Design review of a minibinder against Arabidopsis PAP11

The starting design was a helical minibinder of 95 residues, which sat with its second and third helices against the target, probable plastid-lipid-associated protein 11 (PAP11) of Arabidopsis thaliana chloroplasts.

Target sequence: CSIFANPAQRAKRKLLELISEEDRGLRTQKDPKKRDEIVNAIESMTVIGRSSITTDDSLSATWRLLWTTEKEQLFIIEKAGLFGTTAGDVLQVIDVNKRILNNVITFPPDGVFFVRSDIDIASPQRVNFRFNSAVLRGKNWELPLPPFGKGWFENVYMDGEIRVAKDIRGDYLIVDRAPYNWTESFV

Starting design: SPETYLEQAKELLREAKELARQAVEEDRAGNYQEALLLYFQAIWKLFRALFELELALEQETDPSRREQLERLIKELEDKIREYLERARQLYEKLS

Co-folded model of the target and the binder:
């Protein structure tokens, strides 16, 4: 019922509508005005989520990319055709208890690029990470790649459906909870 | 800066050319597993260089320099396709 929707529900609905046709951020890169609209909507979610704990056990999930400003990730998604494929789901797989984060780009049917990271909870909303390793994998082959980097992200809003984050580089990420769990298939 | 992106791309290109040279040597010597690894490493360097060139192109305003960057980007994409095809052929030999 719209007459009884609270401000948080309205702000969330507006954000999700703004990003819905942006091709996970690829179209937004070409439209600074749209980017500003989305960032303003993210700031509204930041205010709503202020003081919440977004790093508890409910952060553990397979998260699926809805929208981002991160240029490297978008470049990989955009150039998947060069490798004869298309980018499928793009994921963050987090397990707070095991202190792990895997960033994953899928390339159906068998391809995957993923980065393994250690994480630690720095504050009620901030997670530090450090990259351990990276892997590019195909059907019957795997290429380990040198890892590089560390940083942090803050989950400025999180609920049972979505998470909104800002990172050390000033990039934004909006994800939803995937209806499946992703795991590495090789041990 | 645009100069920073271009310098990073040039270094990645130099590294990729050396890896590709080594891959060809291993390929010709029949060391297909080593050649395959080296081709993938070269492809990865080329892909990273491509990203840096795209960032440089975004900031470049001179039409002549933009055209030169676009040509180099096309050449890198063609080289990536070439090396991917050779890697596919080597994979078939090993399987």

On binder helix 2, I43, F47, L50 and F51 lay against a helical stretch of the target that includes F75, I76 and F83. Binder F40 and W44 reached the target's strands, the first at W141 and the second at F113 and L145. Helix 3 covered target L82 and F83, while binder E54, E58 and E77 formed salt bridges with target lysines. All structures and outcomes here come from a structure prediction model rather than measurement, and real binding may differ.

1. A87->L and Y91->E, both in helix 3, left predicted affinity about the same. Position 87 made no lasting target contact with either side chain. Y91 had rested on target N140 and hydrogen-bonded to it, whereas the glutamate bonded to target W141, perhaps an even trade. The starting design remained the parent sequence.

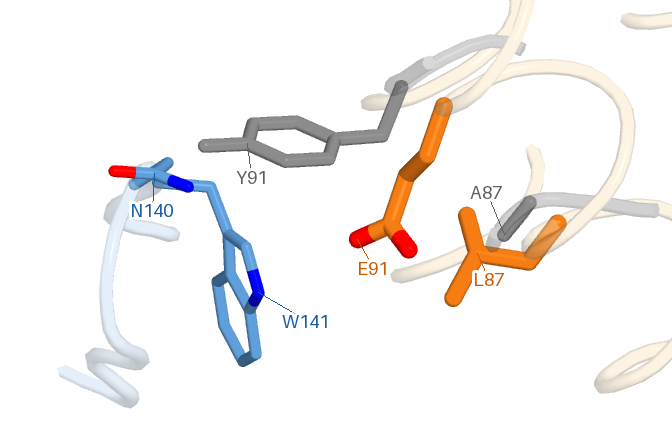
Y91->E and A87->L are shown with target N140 and W141, with old side chains in gray, new ones in orange and target residues in blue. In every panel, a dashed line is a polar contact in that particular model; the description keeps to bonds found in a majority of the models.

2. Combining F47->W in helix 2 with Y91->E gave a large predicted loss. The tryptophan met the same target residues as the phenylalanine (F75, I76, K79 and F83), and binder E91 and L37 touched target W141. Since Y91->E had been tolerated in design 1, the likelier cause was a poor fit of the bulkier ring, though the contacts alone did not show this. Neither edit was kept.

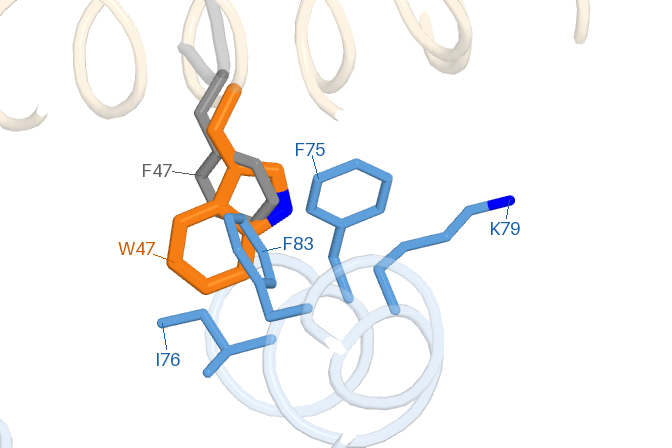
F47->W is shown among target F75, I76, K79 and F83.

3. With R48->M in helix 2 and Y91->E, predicted affinity was higher. Neither residue at 48 held a target contact. E91 exchanged the tyrosine's contacts with target N140 for packing and a hydrogen bond at target W141. Binder L37 also reached that ring, and binder R88 bonded to the backbone of target F83. Fuller coverage of W141 may have helped, but neither edit was isolated. This design became the parent sequence.

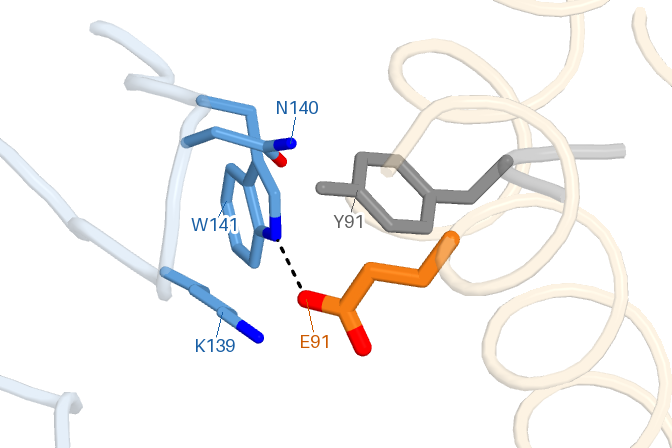
Y91->E is shown beside target K139, N140 and W141.

4. M48->R with R88->W in helix 3 was computed to be roughly neutral. R48 only grazed target F148, and W88 lay against target F83 in place of the arginine's backbone hydrogen bond. Binder E92 and S95 gained polar contacts with target K139 and N140, while binder I80 left target F83. These shifts may have cancelled out, and the parent sequence stood.

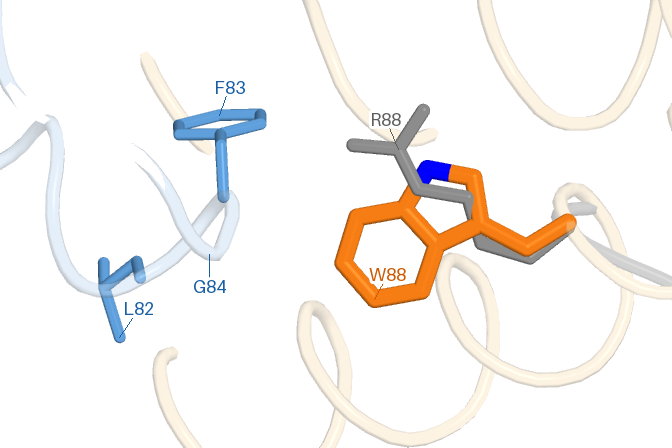
R88->W is shown with target L82, F83 and G84.

5. L36->M and M48->R, both in helix 2, brought no clear predicted change. Methionine leaned on target W141 as leucine had, suggesting that either nonpolar side chain suited that spot. Position 48 still had no stable partner. The edits were not carried forward.

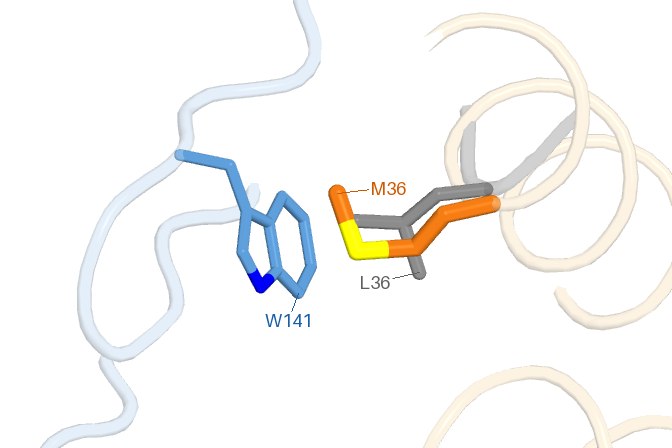
L36->M is shown next to target W141.

6. The predicted effect of M48->R with E54->L in helix 2 was slightly negative. Position 48 stayed out of contact, and position 54 traded a salt bridge with target K79 for nonpolar contact with target F75. Binder I80 and R81 also lost their contacts with target F83 and L82, respectively. Any of these changes could have contributed, and the parent sequence was retained.

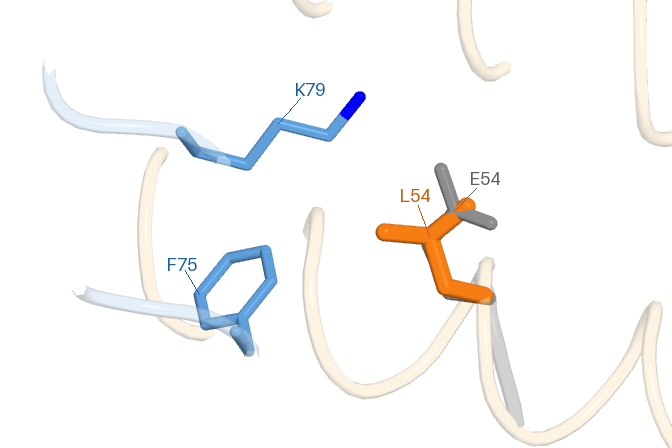
E54->L is shown with target F75 and K79.

7. L38->K in helix 2 and R88->Y in helix 3 produced a predicted gain. Position 38 was off the interface before and after. Y88 preserved the hydrogen bond to the backbone of target F83 and also packed against that residue, a double role that suits a ring bearing a hydroxyl. Binder E92 gained a salt bridge with target K139, although binder I80 slipped off target F83. The tyrosine was a plausible contributor, but was not tested alone. Both edits entered the parent sequence.

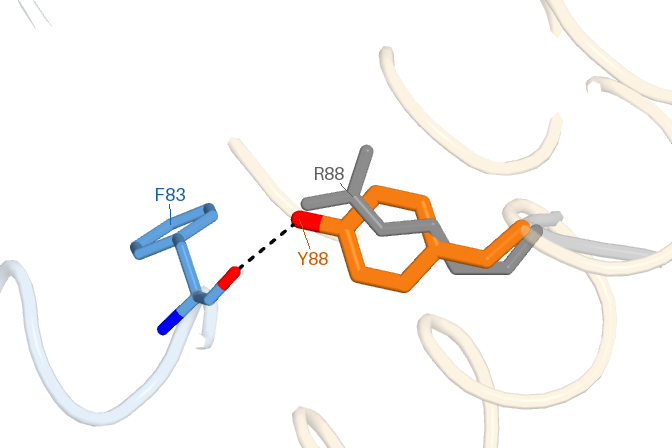
R88->Y is shown beside target F83.

8. Predicted affinity was slightly lower with K38->L, M48->Y and Y88->R. Unlike methionine, Y48 reached target E72, lying against it and forming a hydrogen bond. R88 kept only the backbone bond to target F83, binder E91 lost a backbone hydrogen bond with target N140, and position 38 remained uninvolved. Undoing design 7 may have masked a benefit from Y48. The design was set aside.

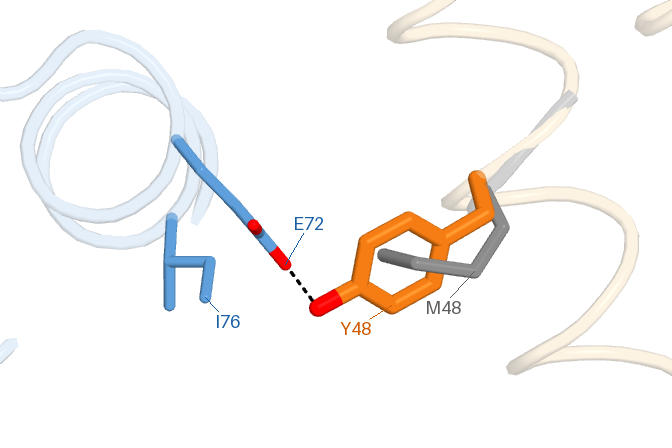
M48->Y is shown with target E72 and I76.

9. E54->I alone was expected to leave affinity essentially unchanged. Isoleucine kept the glutamate's contact with target F75 but could not form its salt bridge with target K79. That bridge therefore seemed dispensable, or replaceable by nonpolar packing. The parent sequence kept E54.

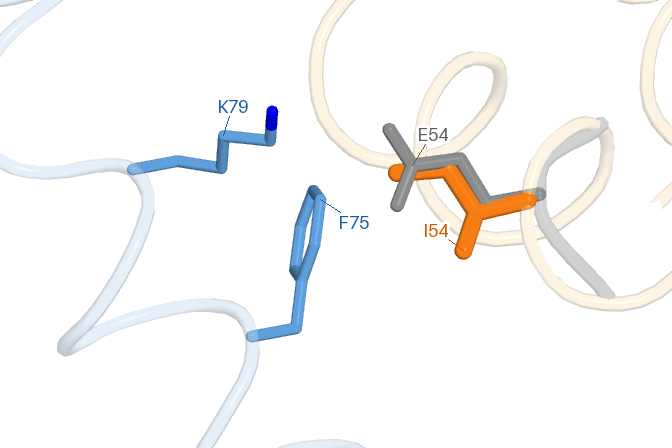
E54->I is shown near target F75 and K79.

10. W44->Y and M48->W in helix 2, together with L84->M in helix 3, were computed to be favorable. The smaller Y44 held on to target F113 and L145 but gave up target L136, which binder F40 now reached. W48 spread across target E72 and I76, where methionine had found no partner, and M84 lay on target F83 as leucine had. Binder L37 gained target L143 and binder I80 regained target F83. The broader packing apparently outweighed the loss of two polar links, from binder E91 and E92 to target N140 and K139. All three edits joined the parent sequence, with no single one shown to be responsible.

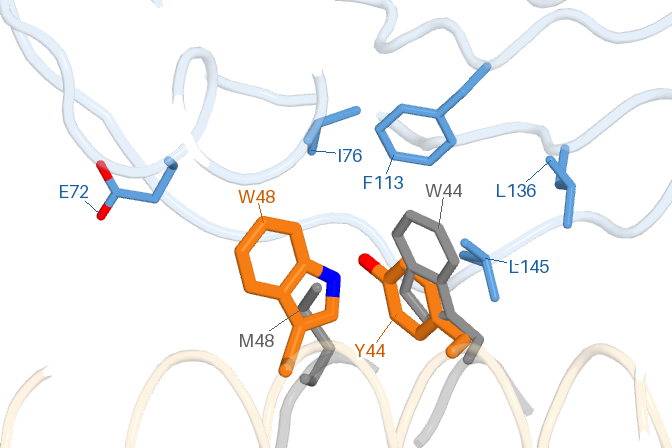
W44->Y and M48->W are shown with target E72, I76, F113, L136 and L145.

11. V24->K in helix 1, with the reversions Y44->W and W48->M, was expected to reduce affinity. Position 24 did not engage the target in either form. W44 still met target F113 and L145, but M48 lost target E72 and I76, and the contacts just gained by binder L37, F40 and I80 disappeared. Because M84 remained, this pointed to the Y44 and W48 pair as useful, although an indirect cost of K24 could not be excluded. The parent sequence was unchanged.

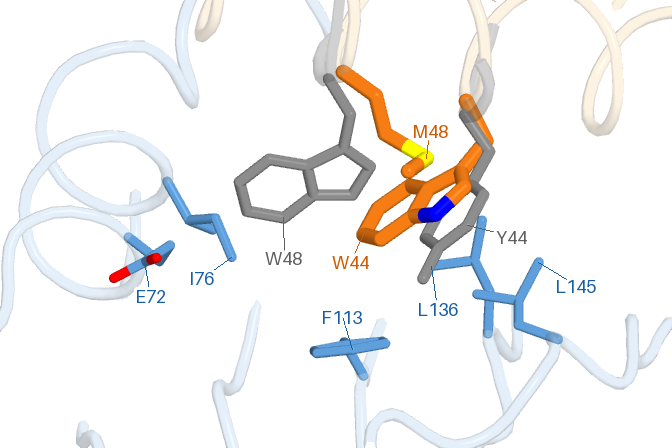
Y44->W and W48->M are shown with target E72, I76, F113, L136 and L145.

12. E91->D had little predicted effect. The glutamate had packed against target K139 and W141 and hydrogen-bonded to both, whereas the shorter aspartate only brushed them and N140. Added packing of binder Y88 on target F83 and a hydrogen bond from binder S95 to target N140 may have compensated. E91 was retained.

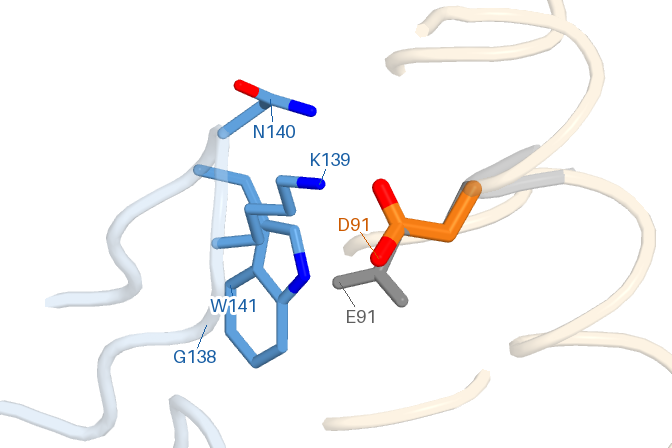
E91->D is shown beside target G138, K139, N140 and W141.

13. For K45->E and L55->E in helix 2, predicted affinity stayed about level. Position 45 had no regular target partner either way. E55 turned the leucine's glancing contact with target K71 into a salt bridge, which may have added little because binder E58 already paired with that lysine in the parent sequence. Neither edit was adopted.

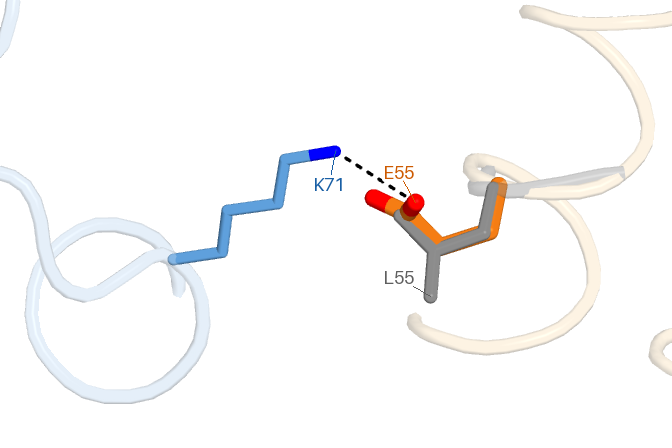
L55->E is shown with target K71.

14. Y88->W and E91->V in helix 3 were computed to be unfavorable. Both new side chains lay on target W141, but position 88 lost its hydrogen bond to the backbone of target F83, and valine could not replace the glutamate's bonds to target K139 and W141. Helix 2 contacts shifted too: binder F40 moved from target L136 to L143, binder Y44 gained target P146, and binder L36 and Q41 lost their packing. Extra nonpolar contact at W141 seemingly did not repay these changes, and the edits were dropped.

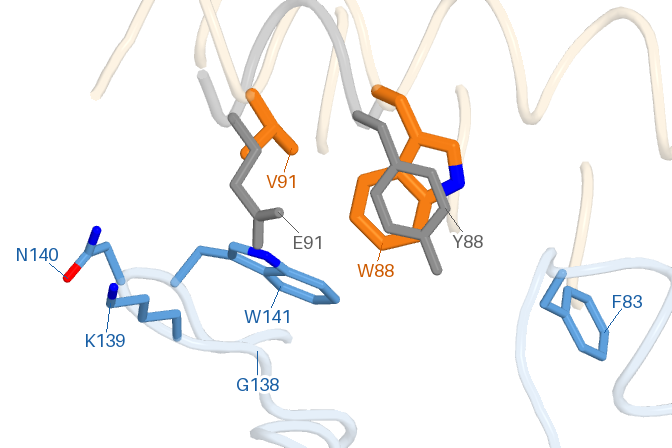
E91->V and Y88->W are shown with target F83, G138, K139, N140 and W141.

Design 10 was the best overall, with far higher predicted affinity than the start and a confidently modelled interface. It carried L38->K, W44->Y, R48->W, L84->M, R88->Y and Y91->E.

Final design: SPETYLEQAKELLREAKELARQAVEEDRAGNYQEALLKYFQAIYKLFWALFELELALEQETDPSRREQLERLIKELEDKIREYMERAYQLEEKLS

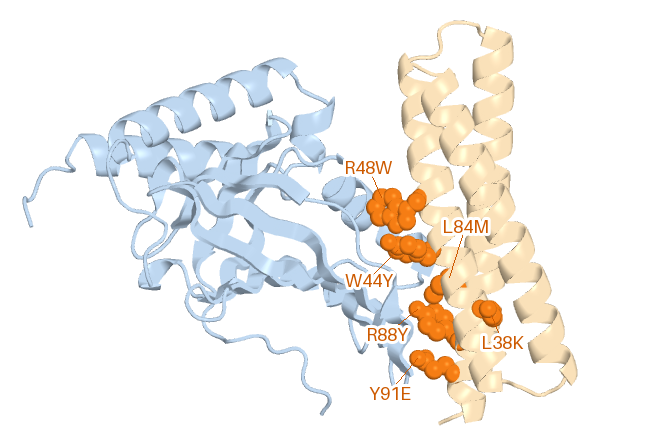
The final complex is shown with the target in pale blue, the binder in pale orange and side chains that differ from the start as orange spheres.

The predictions favored a binder whose second helix spanned two largely nonpolar patches. Binder F47, W48 and F51 covered the target's helical patch around F75 and I76, while binder L36, L37, F40 and Y44 covered the strand patch of F113, L136, W141, L143 and L145. Phenylalanine was preferred at 47, tyrosine at 44 did well alongside tryptophan at 48, and either leucine or methionine served at 36. On helix 3, the favored designs set nonpolar residues at 80 and 84 near target F83, with hydrogen bonds supplied by tyrosine at 88 and glutamate at 91, where aspartate was also tolerated.

Removing a salt bridge at binder position 54 or adding one at 55 made little predicted difference. The predictions argued against tryptophan at 47, against returning to W44 with M48, and against pairing W88 with V91, though each warning rested on a design with several edits.